# Computed side-chain edits in a minibinder against a Mycobacterium DUF2795 domain-containing protein

The binder covers a patch of the target made of two helices and the loop that links them, with a greasy strip at one end and exposed polar groups at the other. The target is a DUF2795 domain-containing protein from Mycobacterium, and the binder is a 92-residue minibinder. Every structure and every binding effect described here is computed; plausible as they may be, none has been measured.

Target sequence: MIASTTEGRLRRCLKGLRFPANREDLVAAAIDNGCDQGTVDALRDMAPVTYVNLRQVLASITIVDTPAGDASVLSRDDGDADDTVN
Starting binder sequence: SSAILKFFKRLGYASFSKKNRKKLKEIKKLFKAGKYKEAEKIADELGKEYENSDKLAGVALGFQIIKELLSKPSPENESLLNEIFDLLEKEA

Computed backbone of the complex, before any changes:
């Protein structure tokens, strides 16, 4: 599955969820919305902490699923604008 | 099975700017000195600073995790914090 479409899928999977939310809240919401098993499993594999918005959920899934080295490209603190659009 | 350590391993030290790497060292120093409340405040402020950034969502989550571990000190959370800092510093 391509990362560029993950936000839309997560938003549908978590429709109606109120943040802040812990991992169990996220998994329960995804199951209740009939989300695909792959997304439910990705949510189950996240760190057991409180997430304050969808951006953090998306980042958690994207970073964990990305090979080492590629994660630094997805989340850079220096704010440099390159030829890559975000 | 530590999802927290996996997250930090994948996020990597390179994801943090020089400014925020300095903040991580400050948080570690306060943590090692037993000043958990001061360390937590810095992590909380940085997590909140970046929580609405699409590009820095991973960095925001990293600071949020560190803050939550500092807010509930236990032998397990202290060990986890030490491992997190060790992981990040190996890339420095």
């Amino acid at each position: 599955m391509i990362a560029s479409t993950t936000e839309g899928r997560l938003r549908r999977c978590l429709k109606g969820l109120r943040f802040p939310a812990n991992r169990e809240d996220l998994v329960a919401a995804a199951i209740d919305n009939g989300c695909d098993q792959g997304t439910v499993d990705a949510l189950r594999d996240m760190a057991p902490v409180t997430y304050v918005n969808l951006r953090q959920v998306l980042a958690s899934i994207t970073i964990v699923d990305t090979p080492a080295g590629d994660a630094s490209v997805l989340s850079r603190d220096d704010g440099d604008a390159d030829d890559t659009v975000n | 099975s530590s999802a927290i350590l996996k997250f930090f391993k994948r996020l990597g030290y390179a994801s943090f700017s020089k400014k925020n790497r300095k903040k991580l060292k400050e948080i570690k120093k306060l943590f090692k000195a037993g000043k958990y409340k001061e360390a937590e405040k810095i992590a909380d402020e940085l997590g909140k600073e970046y929580e609405n950034s699409d590009k820095l969502a991973g960095v925001a989550l990293g600071f949020q995790i560190i803050k939550e571990l500092l807010s509930k000190p236990s032998p397990e959370n202290e060990s986890l914090l030490n491992e997190i800092f060790d992981l990040l510093e190996k890339e420095a």

On the target, the linking loop runs from M46 to N53, and the helix after it presents R55, Q56, S60, I63 and V64. The binder's first helix lies along this surface: A3 and I4 meet the target's A47 and P48, while K6, F7, R10 and L11 gather around I63 and V64. Its third helix brings E51 to V52 and N53, and D54 forms a salt bridge with R55. Its fourth helix sets A57 against R55, L61 against Y51, Q56 and S60, I65 against V49, and E68 near T50. Each round below is compared with the template, the best design so far.

Round 1. The edit is E68->Q, late in the binder's fourth helix, where the glutamate side chain hydrogen-bonds to the backbone of the target's T50. The edit is predicted to improve binding, and Q68 enters the template. The glutamine keeps that hydrogen bond and also packs against T50. A neutral side chain probably suits this spot because it can hold the bond without carrying a charge.

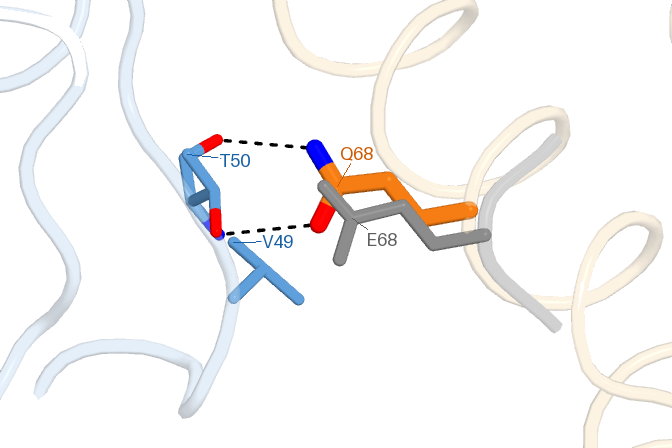
Close-up of E68->Q, with the old side chain in gray, the new one in orange and the target's V49 and T50 in blue. The close-ups each come from a single predicted structure, whose polar contacts are dashed; the text follows the consensus of the predictions, so the two can differ.

Round 2. The edits are N52->S/Q68->F. N52, in the loop after the third helix, only grazes the target's N53 and R55; Q68 bonds to T50's backbone and packs on T50. The modelled interaction gets much weaker, and the template stands. S52 still grazes R55, while F68 turns to V49 and gives up the bond to T50. The binder's Q64 picks up a bond to T50's backbone, but this does not rescue the design. Losing a polar partner at position 68 is a likely cost, though the two edits are not separated.

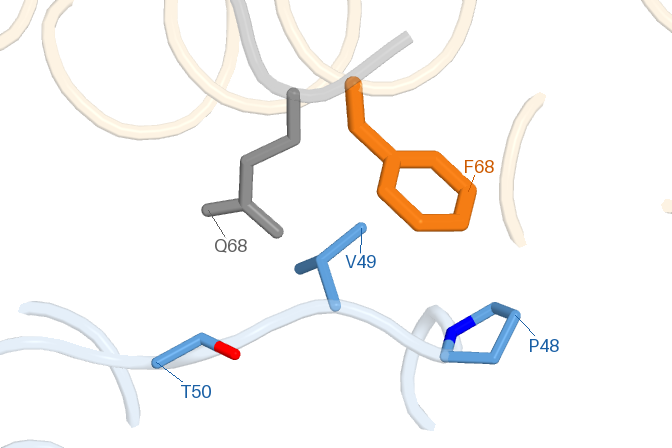
Close-up of Q68->F, with the target's P48, V49 and T50.

Round 3. The edit is L56->M, in the loop leading into the fourth helix, where the leucine makes only slight contact with the target's S75. Predicted binding is essentially unchanged, and the template keeps L56. M56 now packs on D77. That extra contact brings no visible gain, perhaps because an uncharged methionine has little to offer an aspartate.

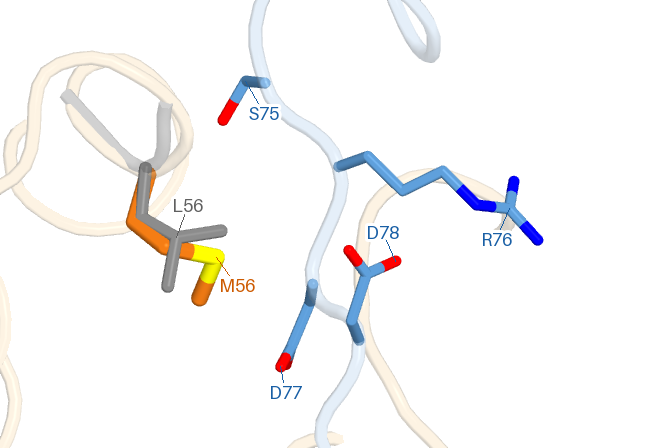
Close-up of L56->M, with the target's S75, R76, D77 and D78.

Round 4. The edits are F7->Y/A57->F. F7, on the first helix, packs on the target's S60 and I63; A57, at the start of the fourth, rests on R55. Together they are predicted to impair binding badly, so neither is kept. Y7 holds the same contacts as before, while F57 leaves R55 for A59. The bulk of a phenylalanine where an alanine sat may be hard to accommodate, but the pair does not show which edit does the harm.

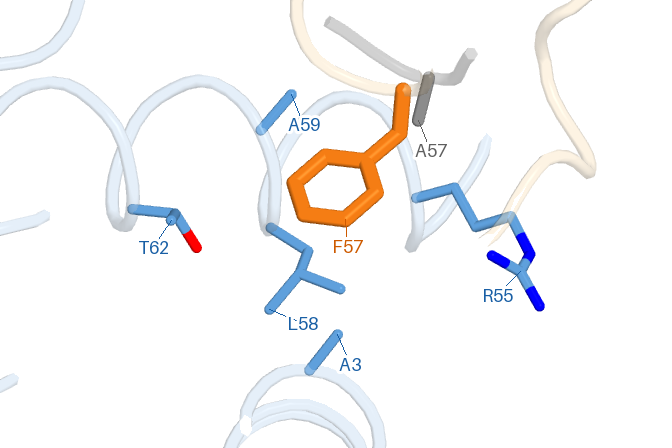
Close-up of A57->F, with the target's A3, R55, L58, A59 and T62.

Round 5. The edit is L61->S, in the middle of the fourth helix, where the leucine packs on the target's Y51, Q56 and S60. The modelled interaction weakens greatly, and L61 stays in the template. S61 merely skims Q56, A59 and S60. The binder's A3 also loses A47, and R10 loses V64. A small polar serine probably cannot replace the greasy surface that leucine buries here.

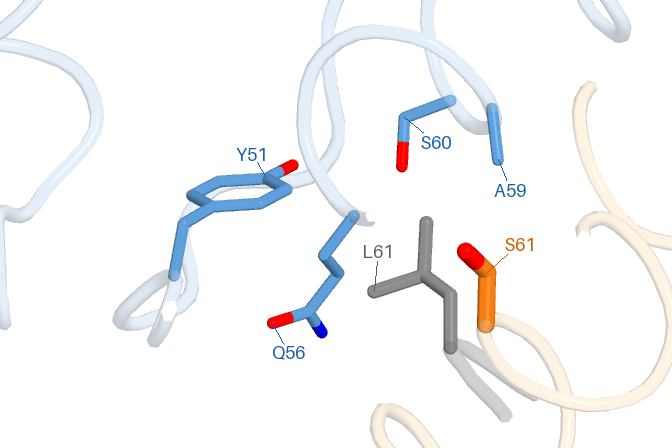
Close-up of L61->S, with the target's Y51, Q56, A59 and S60.

Round 6. The edits are A57->Y/I65->F, both on the fourth helix. A57 rests on the target's R55, and I65 packs on V49. The pair is predicted to impair binding, and the template is unchanged. Both newcomers gain contacts: Y57 reaches R55, Q56 and A59 and bonds to Q56's backbone, while F65 covers A47, V49 and Y51. Elsewhere A3, I4 and E51 lose packing on A47, P48 and V52. The larger side chains may gain locally at the expense of the fit around them.

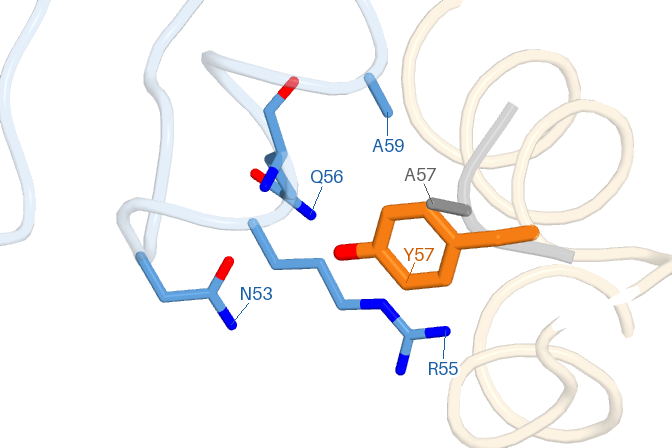
Close-up of A57->Y, with the target's N53, R55, Q56 and A59.

Round 7. The edit is A60->Q, on the fourth helix beside L61, where the alanine lightly touches the target's Q56. Modelled binding drops sharply, and A60 remains. Q60 packs on Q56, yet A3 loses A47 and E51 loses V52. The likely reason is size: the longer side chain gains one neighbor while contacts elsewhere loosen.

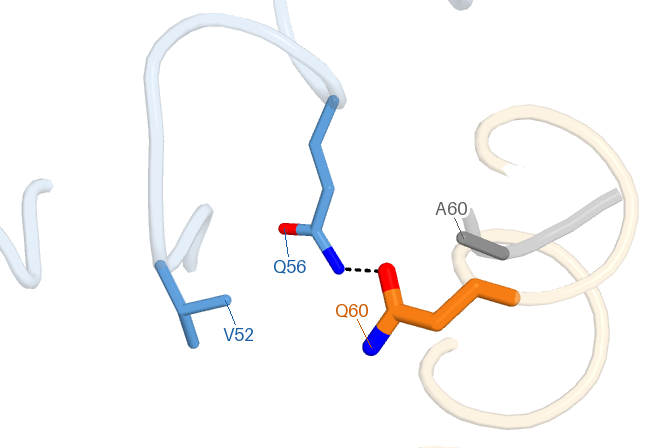
Close-up of A60->Q, with the target's V52 and Q56.

Round 8. The edits are Q64->N/E78->K. Q64, on the fourth helix, brushes the target's V52 and Q56; E78, on the fifth, has no steady contact with the target. The modelled interaction gets stronger, and both edits join the template. N64 now hydrogen-bonds to T50's backbone and to Q56, while K78 still touches nothing. The shorter polar side chain at 64 is the likelier source of the gain, although the two edits are never tested apart.

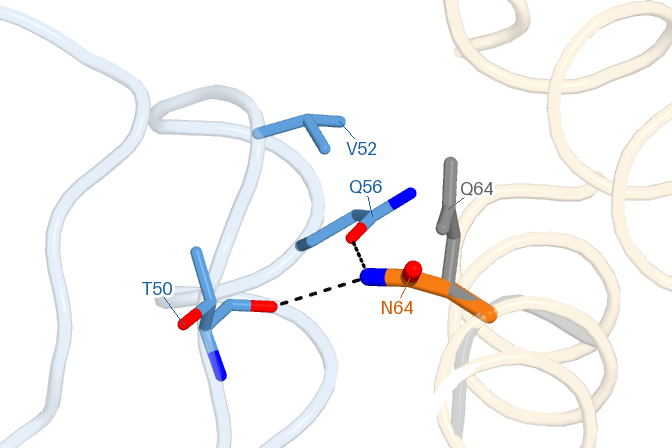
Close-up of Q64->N, with the target's T50, V52 and Q56.

Round 9. The edits are E51->N/N64->L. E51, on the third helix, bonds through its own backbone to the target's N53; N64 bonds to T50's backbone and to Q56. Predicted binding falls steeply, and the template holds. N51 keeps the bond to N53 and adds one to Q56, but L64 only grazes T50, V52 and Q56. Leucine cannot make side-chain hydrogen bonds, which probably counts against it here, though E51->N may contribute.

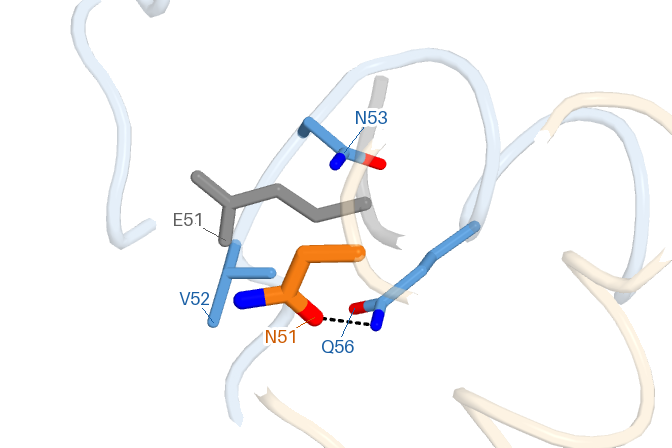
Close-up of E51->N, with the target's V52, N53 and Q56.

Round 10. The edits are N20->D/D54->K/L56->I/A57->K. N20, on the second helix, has no steady contact; D54 holds a salt bridge with the target's R55; L56 grazes R76; A57 packs on R55. The combination is predicted to impair binding severely and is dropped. The binder shifts, K54 touches nothing steadily, and K57 only skims A59. A3 and L11 also lose A47 and I63. Two lysines placed near R55 probably repel it, since all three carry positive charge.

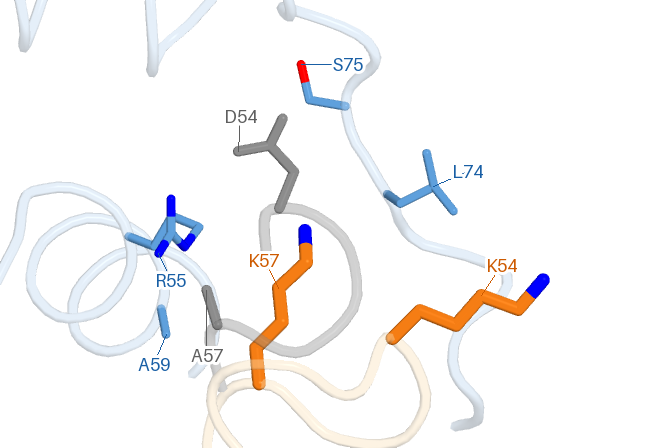
Close-up of A57->K and D54->K, with the target's R55, A59, L74 and S75.

Round 11. The edits are R10->E/S15->A/N20->S/K29->R. R10, on the first helix, packs along the target from I63 to A68 and bonds to the backbones of V64 and T66; S15, in the following loop, grazes A71 and R76; N20 and K29, on the second helix, touch nothing steadily. Binding is predicted to improve, and all four edits enter the template. E10 keeps only I63 and V64, and the other three have no steady contact. The contacts do not explain the gain, and no single edit can be credited with it.

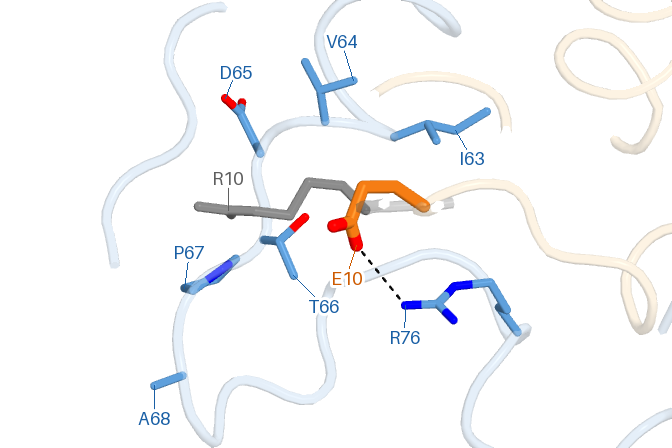
Close-up of R10->E, with the target's I63, V64, D65, T66, P67, A68 and R76.

Round 12. The edits are A3->S/L11->R/K18->R/D54->E. A3 and L11, on the first helix, pack on the target's A47 and I63; K18, on the second, grazes D83; D54 pairs with R55. The modelled interaction becomes far weaker, and the template is retained. The binder shifts: S3 touches its surroundings lightly, R11 moves to S60, R18 loses D83, and E54 only brushes R55. A charged arginine is probably a poor substitute for leucine beside I63, but four edits share the result.

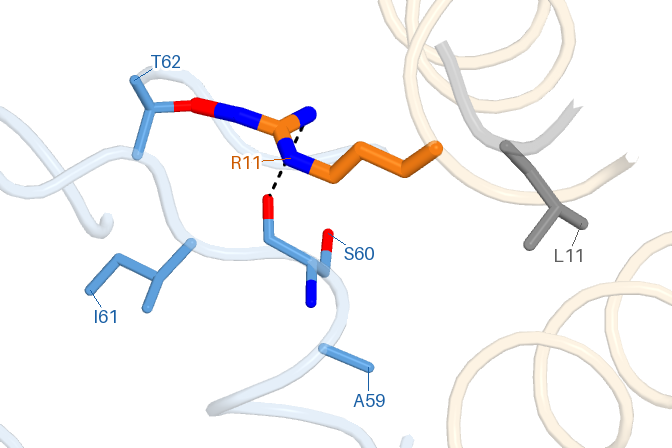
Close-up of L11->R, with the old binder laid onto the new pose and the target's A59, S60, I61 and T62.

Round 13. The edits are I4->F/L11->Y/S17->E/K18->Q. I4 packs on the target's A47, P48 and V49, L11 on I63, and S17, in the loop before the second helix, on D83, which K18 grazes. This set is predicted to impair binding strongly, and none of it is carried forward. F4 keeps all three neighbors, but Y11 leaves I63 for a slight touch on A59, and positions 17 and 18 lose D83. A glutamate at 17 would probably be repelled by that aspartate, one possible cost among several.

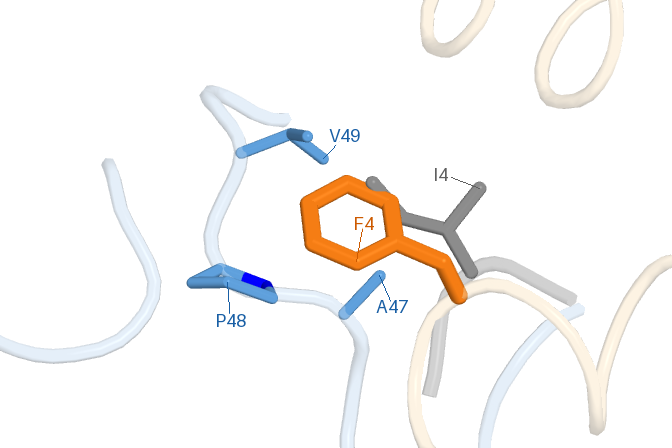
Close-up of I4->F, with the target's A47, P48 and V49.

Round 14. The edits are I4->P/K6->L/E10->K/I65->A. On the first helix, I4 packs on the target's A47, P48 and V49, K6 on V64, and E10 on I63 and V64; on the fourth, I65 packs on V49. The modelled interaction weakens, and the template stays put. P4 loses V49, L6 keeps V64, K10 adds a bond to T66's backbone, and A65 scarcely reaches V49. Lost greasy surface facing V49 is a plausible cause, though the edits are not separated.

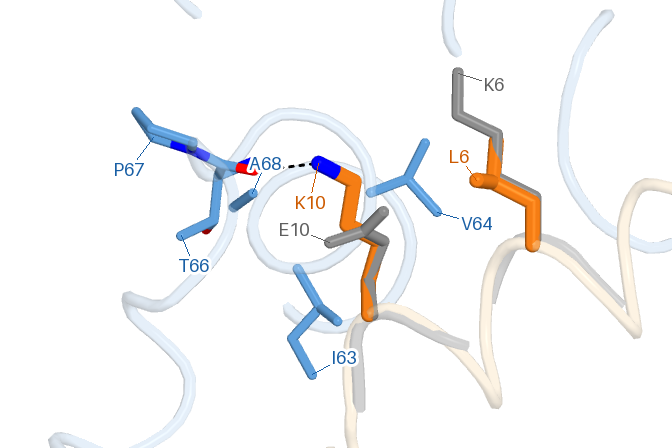
Close-up of E10->K and K6->L, with the old binder laid onto the new pose and the target's I63, V64, T66, P67 and A68.

Round 15. The edits are E51->R/I65->F. E51 bonds through its backbone to the target's N53, and I65 packs on V49. Predicted binding collapses, leaving the template as it was. The model no longer places the binder reliably, so new contacts cannot be read. Swapping a negative for a positive side chain close to R55 may be part of the problem, but this pair cannot settle it.

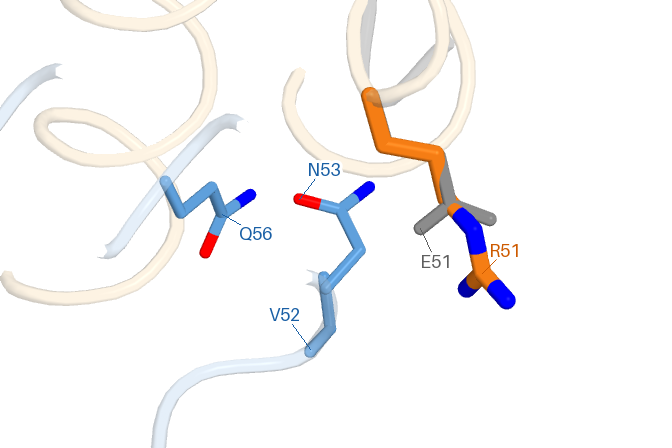
Close-up of E51->R, with the variant laid onto the earlier design's pose and the target's V52, N53 and Q56.

Round 16. The edits are K9->Y/A14->H/S53->T/G58->V. K9, on the first helix, has no steady contact; A14, in the loop after it, grazes the target's R76; S53 grazes R55; G58, on the fourth helix, lies lightly against A59 and I63. Together they are predicted to impair binding, and the template does not change. The binder shifts, V58 adds a slight touch on L74, and F7 loses S60. Added bulk at 58 may push on the close-set helices, but the contacts do not single it out.

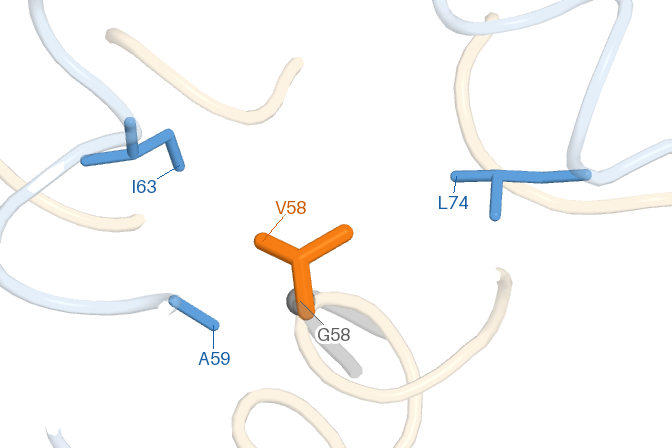
Close-up of G58->V, with the old binder laid onto the new pose and the target's A59, I63 and L74.

Round 17. The edit is E51->K, alone, at the third-helix position whose backbone bonds to the target's N53. The modelled interaction is far weaker, and E51 is kept. Again the binder has no dependable placement, so its contacts cannot be compared. With no other edit present, the loss belongs to the lysine; its positive charge near R55 is the likely reason.

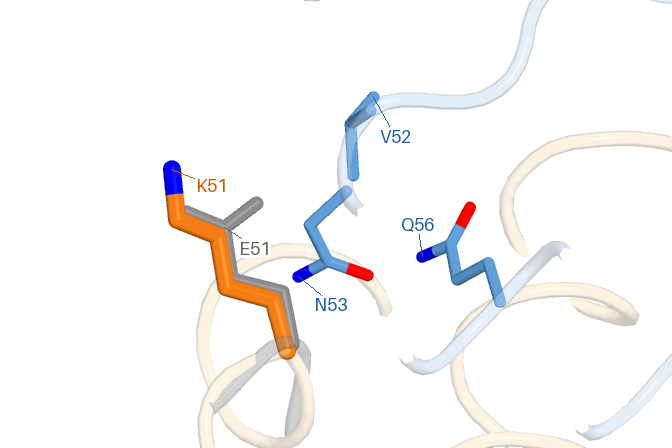
Close-up of E51->K, with the variant laid onto the earlier design's pose and the target's V52, N53 and Q56.

Round 18. The edits are L11->I/L61->T. L11 packs on the target's I63, and L61 on Y51, Q56 and S60. The pair is predicted to impair binding heavily, and both leucines remain. The binder shifts, I11 just grazes I63, T61 keeps only Q56, and K6 and E10 lose V64. Threonine is smaller and more polar than leucine, so it probably fills the site at 61 poorly; the share due to position 11 is unknown.

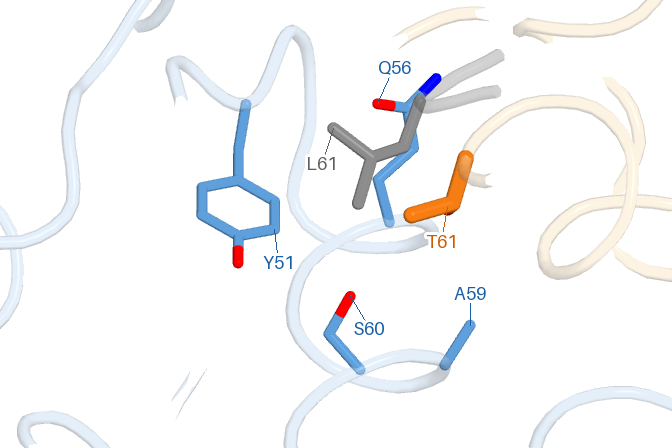
Close-up of L61->T, with the target's Y51, Q56, A59 and S60.

Round 19. The edit is Q68->S, where the glutamine bonds to the backbone of the target's T50 and packs on that residue. Predicted binding drops markedly, and Q68 stays. S68 has no steady contact, and the binder shifts. Serine is probably too short to do the glutamine's work.

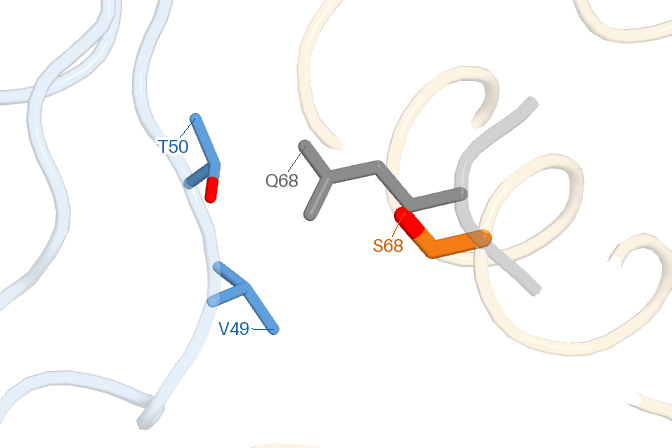
Close-up of Q68->S, with the target's V49 and T50.

The best design overall is the template set in round 11. It carries E68->Q, Q64->N, E78->K, R10->E, S15->A, N20->S and K29->R, and its modelled interaction is far stronger than that of the starting binder.

Final binder sequence: SSAILKFFKELGYAAFSKKSRKKLKEIKRLFKAGKYKEAEKIADELGKEYENSDKLAGVALGFNIIKQLLSKPSPENKSLLNEIFDLLEKEA

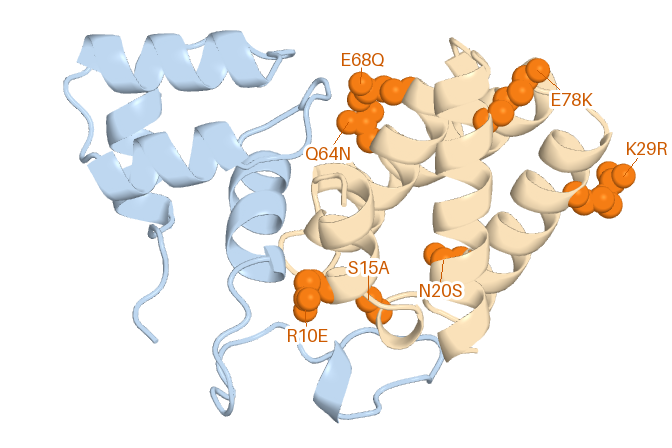
The whole final complex, with the target in pale blue, the binder in pale orange and the side chains that differ from the start as orange spheres.

What this target wants, as far as the predictions show, is a greasy core framed by well-placed polar groups. The clearest core position is the binder's L61, against the target's Y51, Q56 and S60: serine alone is costly there, and threonine fails in company. L11 against I63 also looks best left as leucine, since arginine, tyrosine and isoleucine all appear in losing sets, though never alone. I4 and I65, facing the loop around V49, seem to favor their present greasy side chains, with the same caution.

Around T50 the predictions favor neutral polar side chains of the right length. Glutamine at 68 does better than glutamate or serine when each is tested alone, and phenylalanine there belongs to a losing pair. Asparagine at 64 accompanies a gain, and leucine there a loss.

Near R55 they favor keeping E51 and D54 and avoiding added positive charge; lysine at 51 is harmful by itself. Small residues suit the fourth helix where it lies close to the target: glutamine at 60 is costly alone, and larger side chains at 57 and 58 appear only in losing sets. Finally, a new contact is not a gain in itself, as A60->Q shows, and the improvement that comes with R10->E and its companions remains unexplained.